The starting design is an antibody Fv that sits across the helices and strands of a response regulator from Arenimonas, possibly one domain of the full protein.

Target: FAIEVPRAAPAPAAAVAAEPNPPEPPRSRVLVVDNDPAVLRGMQALLSGWQCEVLAARDADQALRLVALGAPDLMLLDYHLDGGQTGLGLRERLAAAMPPCPCVIITADHSTQVRDAVSGAGCSLLHKPLKPLALKSVMARLLAAQAR

Starting design: VH: EVQLVESGAEVKKPGASVKVSCKASGYTSTNRELHWVRQAPGQRLEWMGWIDLNRGRTKYSQKFQDRVTITRDTSASTAYMELSSLRSEDTAIYYCARVVFGQVEVDDNFPLIKEIYWGQGTLVTVSS VL: QSALTQPASVSGSPGQSITISCTGTSSDLGYYGLVSWFQQHPGKAPKLMLYDASNRPSGVSSRFSGSKSGNTASLTISGLQAEDEADYYCSSLIIFPFMVFGGGTKLTVL

In silico complex, binder last:
Amino acid sequence: FAIEVPRAAPAPAAAVAAEPNPPEPPRSRVLVVDNDPAVLRGMQALLSGWQCEVLAARDADQALRLVALGAPDLMLLDYHLDGGQTGLGLRERLAAAMPPCPCVIITADHSTQVRDAVSGAGCSLLHKPLKPLALKSVMARLLAAQAR
Amino acid sequence: EVQLVESGAEVKKPGASVKVSCKASGYTSTNRELHWVRQAPGQRLEWMGWIDLNRGRTKYSQKFQDRVTITRDTSASTAYMELSSLRSEDTAIYYCARVVFGQVEVDDNFPLIKEIYWGQGTLVTVSS
Amino acid sequence: QSALTQPASVSGSPGQSITISCTGTSSDLGYYGLVSWFQQHPGKAPKLMLYDASNRPSGVSSRFSGSKSGNTASLTISGLQAEDEADYYCSSLIIFPFMVFGGGTKLTVL
């Protein structure tokens, strides 16, 4: 399971046409919760490349401890967490400890049950493997709405 | 690398106000939160309040909420703590402090905190 | 505001181990309390020695260790050295951004 970050070649000087690259998300603090360390490393590398500060947690307990130190601007939560917990359940627990924060659920689970639960909770949903441009687009939209 | 530099010592009379500054320096792209903590001579550390430098939001200790105001100057990466209606028991060293969060390490260690940086402290003396 | 309870002083001889306790209510320190330990030499700002009860930041000697059980956190310094003579404070943070501190413990190295 890998996250691939495109790396733009350095623009040649005067001959460069403008790159049709989507805008980077606003600089922000992003909580990422996933029990797979490779996913956390990949997300940290990707998000740091967009000038974001990453709070990385492997489980719900770590996530709760991190938000006790500082509130994120955005949450990226794996749907299936250890001990039968879900990312939606974790979102509710975090909401009791901090101001409202937009949430993206990330999952390899394609069931209609998960899709309906995430939609019913008003969260955005992305499926693994994550496509960097899809994540970039969702984050830019959610963070821009929050900055109002 | 990150450094918090506070303003110099001050001597004040009872009833006056004091405003202590705390400037963050270094190459970090985020300078989000600052805590203010004081320590009277021979006494415990005492949390006074906190500010989110990006949004300007504040929280204050119940003990100080009627006399403390924390503000920021985003263009100067500087926070200010103002304590009004000073009393002799407000004689203390006033610190700013910042939590720096950990990062995922190459050995898959996930530290929550990398460090807590403190300013050098500002002595405020309140005497008649 | 609540405070955490620490012994006022502890002492030990070079090479010994000592333990400093930090006790609070479940509201101030319980399962979710993020406990930190600070060392403070006279005239200096506090220095973080442990966070989240048992984790050492980079550059802190492995002689410093910690634990938390119930509503009590402990700092243990093994192989006591003269430079360990300082004041030690615990803190806890359960509800961001509010912090509570202990009263501090003066460690004397004989």

Numbering is sequential along each chain. Binder residues carry HC (heavy chain) or LC (light chain); all others are the target's. CDR-H3 stretches from helical P37 and R41 to L69, CDR-H1 and CDR-H2 form salt bridges with R29 and D73, and the light chain covers the helix bearing R65 and A68. All structures and binding effects here are model predictions, so experiments might show something different.

Problem: What are HC F101W and LC F96H likely to do to binding?

Solution: Likely diminish it. HC F101 in CDR-H3 rests against R29, L55 and L69, and LC F96 in CDR-L3 against A68, L69 and G70. The variant cannot be placed reliably. Extra bulk or polarity may suit this largely nonpolar patch poorly, but neither replacement is tested alone.

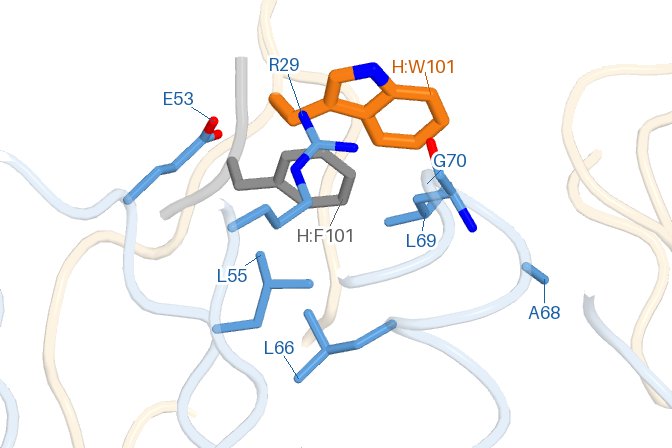
HC F101W near R29, L55 and L69, with old side chains gray, new ones orange and target residues blue throughout the close-ups. In every panel, a dashed line is a polar contact in that particular model; only those that persist from model to model count as bonds in the text.

Problem: Say whether LC F96V raises predicted binding.

Solution: It does, greatly. The pose shifts, and valine meets A97, M98 and P99 instead of the ring's former partners. HC R57 gains a salt bridge to D73 and a hydrogen bond to the A71 backbone, while CDR-H3 loses some packing. A smaller hydrophobic side chain apparently permits better seating. This becomes the working design.

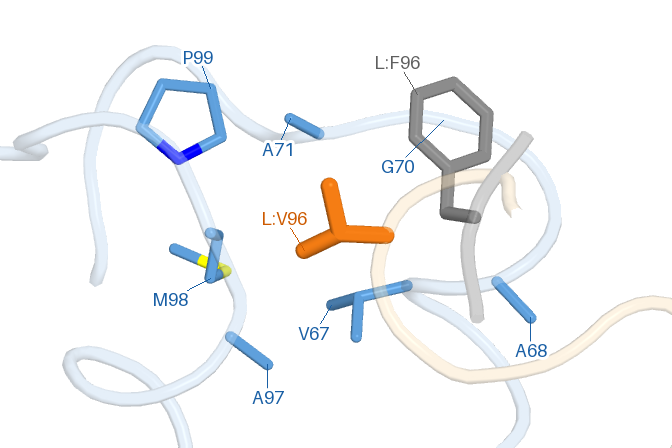
LC F96V with A97, M98 and P99.

Problem: What verdict would you give LC V96W with LC P97I?

Solution: Very unfavourable; predicted binding drops sharply. LC V96 lies against A97 through P99, and LC P97 against G70. No dependable pose emerges after the change, perhaps because this part of CDR-L3 has little room for larger side chains.

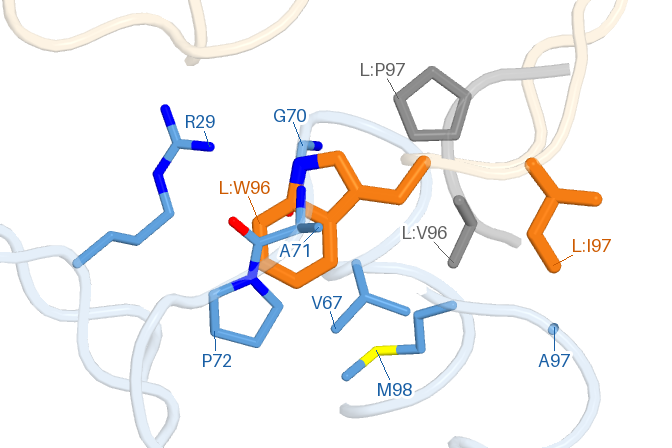
LC V96W and LC P97I, overlaid on the earlier pose, near G70, A97 and M98.

Problem: Describe the change in predicted affinity resulting from HC D108G.

Solution: It falls steeply. This CDR-H3 aspartate has no stable target contact in the working design, so direct contacts explain little. Glycine only grazes R41 and R58, the pose moves, and HC R57 loses A71 and P99. Added flexibility may unsettle the loop.

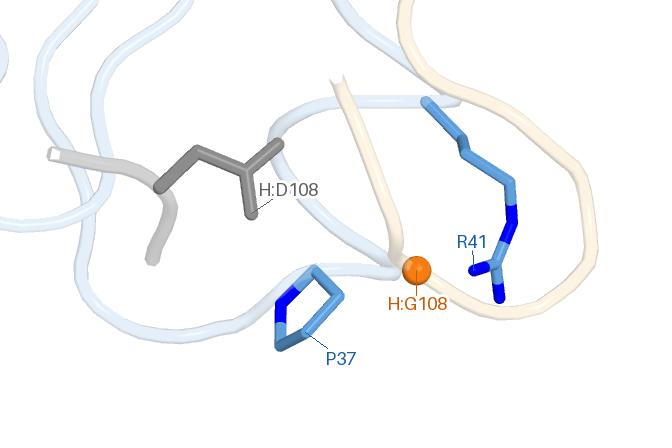
HC D108G near P37 and R41, with the old binder overlaid on the new pose.

Problem: What are HC R55L, HC E105N and LC L93M likely to do to binding?

Solution: Likely diminish it severely. HC R55 in CDR-H2 pairs with D73 and hydrogen-bonds to Q146, HC E105 brushes Q44, and LC L93 touches A68 and L69. The variant's placement is uncertain. Leucine cannot keep the arginine's polar bonds, a plausible but unisolated cause.

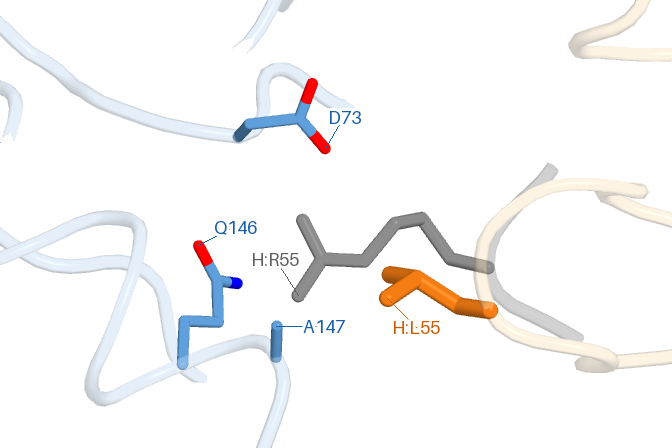
HC R55L beside D73 and Q146.

Problem: Say whether HC E33D with LC P97A raises predicted binding.

Solution: It does. The shorter CDR-H1 acid gives up G70 but keeps its salt bridge to R29. Alanine, which has the backbone NH that proline lacks, trades G70 packing for a backbone hydrogen bond with A68, and LC V96 now reaches G70. Either replacement could help, and both join the working design.

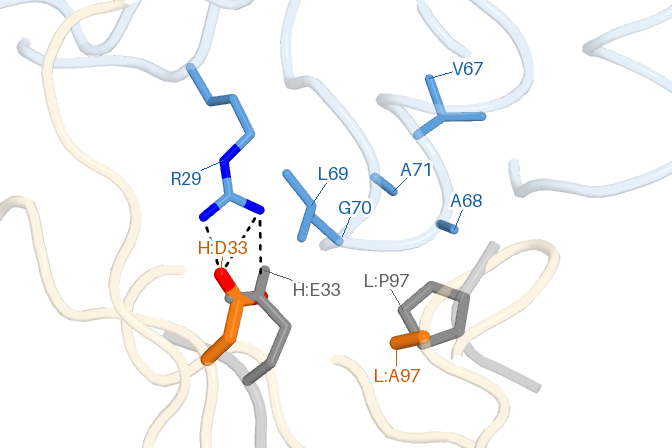
LC P97A and HC E33D with R29, A68 and G70.

Problem: What verdict would you give HC K114L with HC E115D?

Solution: Favourable; predicted binding goes up. Neither CDR-H3 position holds the target steadily beforehand, and afterwards only the leucine skims L69. The benefit may be indirect: HC Q103 gains A56 and HC E105 gains R41, although other contacts lapse. Both replacements are carried forward.

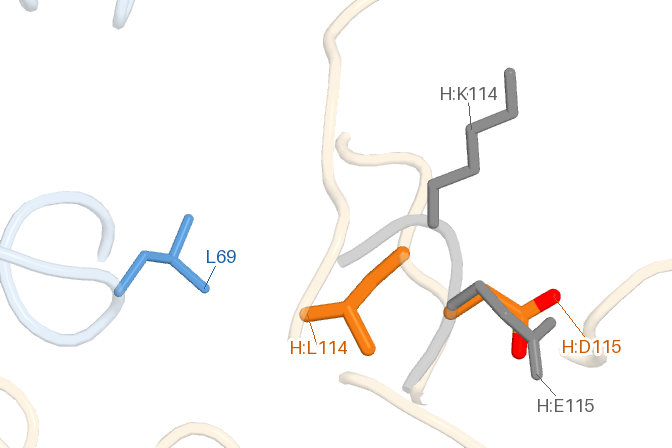
HC K114L and HC E115D near L69.

Problem: Describe the change in predicted affinity resulting from HC Q103L, HC F110L and LC A97G.

Solution: It falls heavily. HC L103 retains L66 but loses the glutamine's hydrogen bonds with Q44 and A56. HC F110 spans P37, L40, R41, Q44 and A56, whereas leucine reaches only L40. LC G97 loses the backbone bond to A68. Each position gives something up, so the cost may be shared.

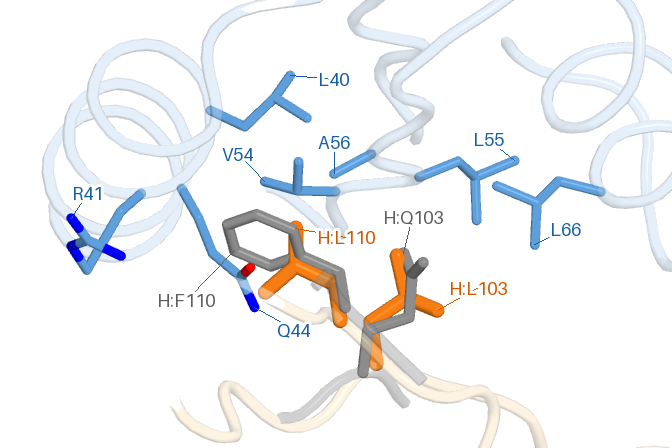
HC F110L and HC Q103L with L40, Q44, A56 and L66.

Problem: What are HC D33Y and LC Y32L likely to do to binding?

Solution: Likely diminish it greatly. HC Y33 touches G70 but forfeits the R29 salt bridge. In CDR-L1, leucine keeps only L64, losing the tyrosine's hydrogen bonds to D61 and R93 and its contact with R65. This variant cannot separate those losses.

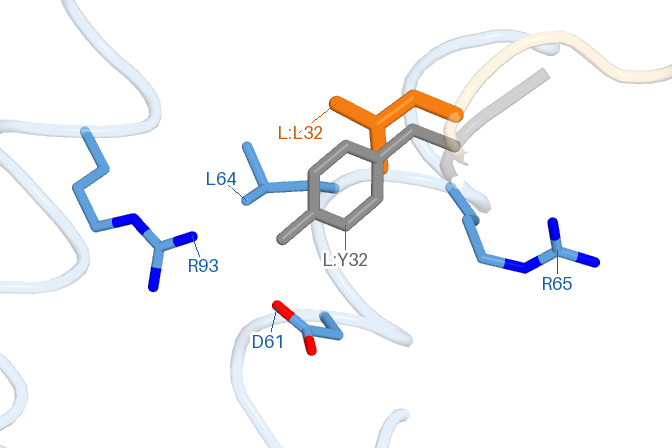
LC Y32L with D61, L64, R65 and R93.

Problem: Say whether HC N54Y, HC F110W and HC I113D together raise predicted binding.

Solution: They don't; they lower it drastically. HC Y54 gains a hydrogen bond to the R27 backbone, but HC W110 leaves the phenylalanine's patch for Q62, and HC E105 loses its R41 salt bridge. HC position 113 has no lasting target contact before or after, though a new charge there might rearrange CDR-H3.

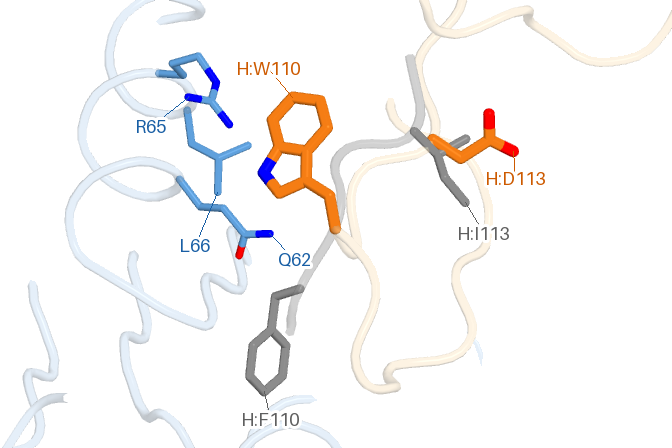
HC F110W and HC I113D near Q62, R65 and L66, with the old binder overlaid on the new pose.

Problem: What verdict would you give LC Y32V with LC L93I?

Solution: Neutral; predicted binding is about flat. Valine keeps only L64, as leucine did there, while isoleucine turns a glancing contact with A68 and L69 into proper packing. These effects may cancel, or LC Y32 may be dispensable, which would implicate HC D33Y in the earlier drop. The working design is unchanged.

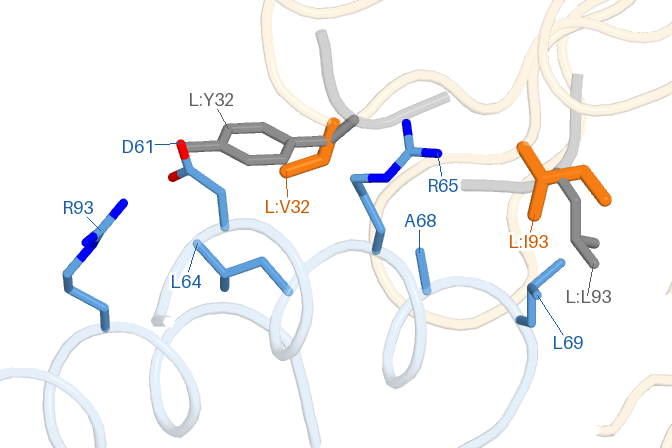
LC Y32V and LC L93I with D61, L64, A68 and L69.

Problem: Describe the change in predicted affinity resulting from HC F110W alone.

Solution: It holds roughly steady. Tryptophan loses P37 but still covers L40, R41, Q44 and A56, so either aromatic seems to fit. This replacement alone therefore cannot explain the drop seen alongside HC N54Y and HC I113D. The working design keeps phenylalanine.

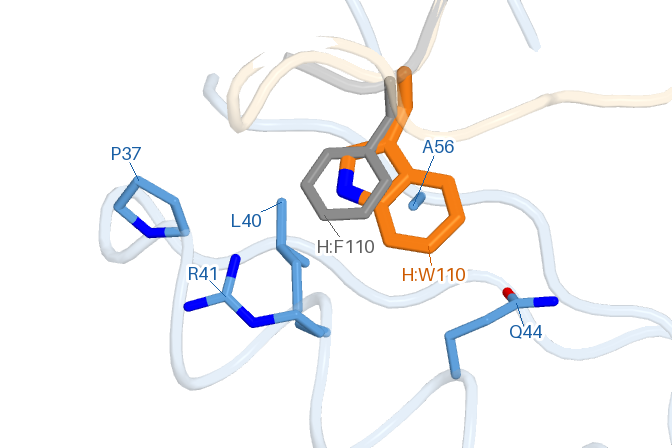
HC F110W with P37, L40, R41, Q44 and A56.

Problem: What is HC D33W likely to do to binding?

Solution: Likely diminish it. Tryptophan lies against R29, L69 and G70 and hydrogen-bonds to the L69 backbone, but the R29 salt bridge disappears, as does the one between HC R32 and D73. Charge pairing seems to matter more here than added surface, consistent with the HC D33Y variant.

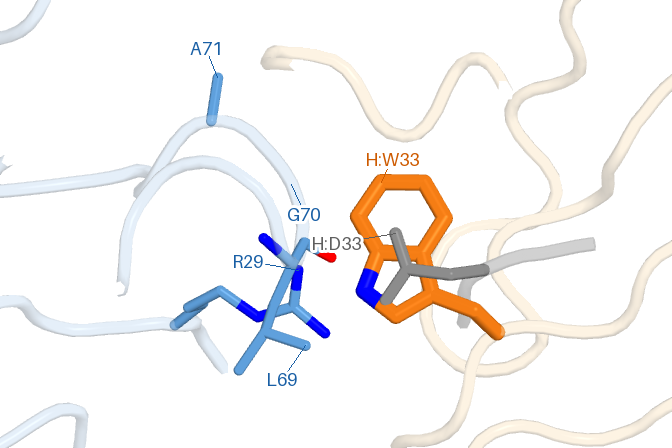
HC D33W with R29, L69 and G70.

Problem: Say whether HC N54Y, HC R57Y and LC L93I together raise predicted binding.

Solution: They do. In CDR-H2, HC Y54 adds a hydrogen bond to the R27 backbone, and HC Y57 exchanges the arginine's A71 bond for contact with P99, a natural partner for an aromatic ring. LC I93 settles against A68 and L69. The credit cannot be divided, and all three enter the working design.

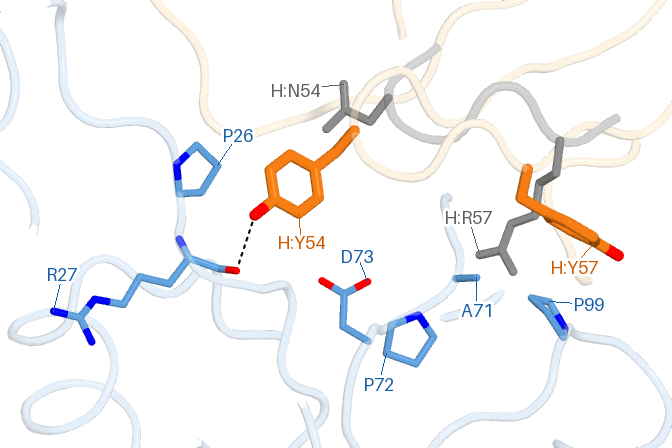
HC R57Y and HC N54Y with R27, A71 and P99.

Problem: What verdict would you give HC Y27I with HC T30Y?

Solution: Neutral; predicted binding hardly moves. In CDR-H1, HC position 27 stays without a steady partner, while HC Y30 swaps the threonine's E53 contact for E24 and R27. HC Y54 loses its R27 bond but touches P26. It looks like an even trade, and neither replacement is kept.

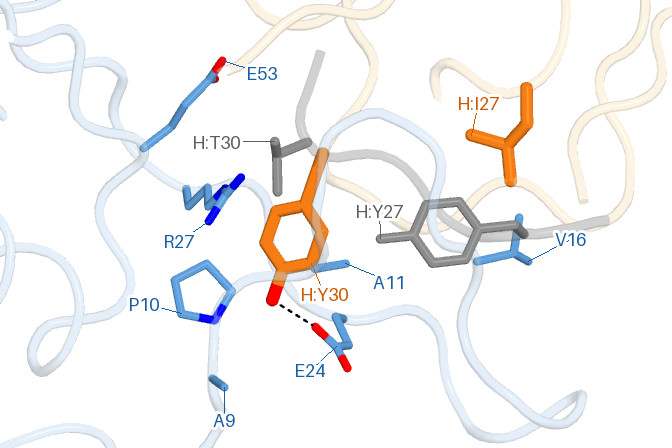
HC T30Y and HC Y27I near E24, R27 and E53.

The best design carries HC E33D, N54Y, R57Y, K114L and E115D with LC L93I, F96V and P97A. It is predicted to bind far better than the start, with a confidently modelled interface.

Final design: VH: EVQLVESGAEVKKPGASVKVSCKASGYTSTNRDLHWVRQAPGQRLEWMGWIDLYRGYTKYSQKFQDRVTITRDTSASTAYMELSSLRSEDTAIYYCARVVFGQVEVDDNFPLILDIYWGQGTLVTVSS VL: QSALTQPASVSGSPGQSITISCTGTSSDLGYYGLVSWFQQHPGKAPKLMLYDASNRPSGVSSRFSGSKSGNTASLTISGLQAEDEADYYCSSIIIVAFMVFGGGTKLTVL

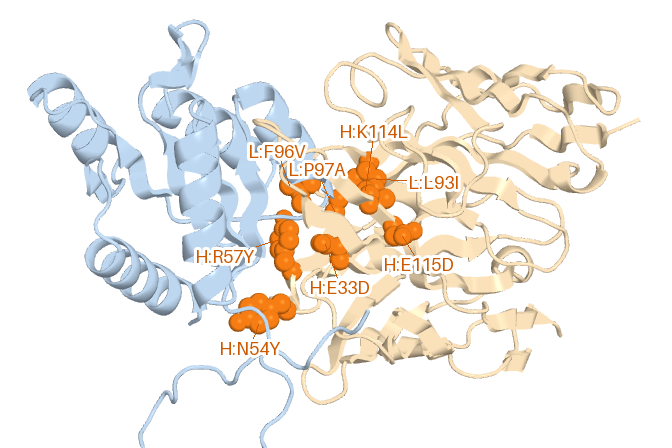
The final complex, with the target pale blue, the binder pale orange and side chains that differ from the start as orange spheres.

The predictions favour a nonpolar centre bordered by matched charges. HC F101, HC L112 and LC I93 gather around L69, while compact LC V96 and LC A97 fit beside G70 and A68. The patch around L40 and A56 suits an aromatic at HC 110 and a hydrogen-bonding side chain at HC 103. R29 favours an acid at HC 33, D73 pairs with HC R32 and HC R55, and R41 with HC E105 and HC D108. Tyrosines at HC 54 and HC 57 suit the flanking target loops.

The predictions argue against large rings at LC 96 or HC 33 and glycine at HC 108. More tentatively, since these changes come only in combinations, they discourage enlarging HC F101, removing the charge of HC R55 or placing an acid at HC 113.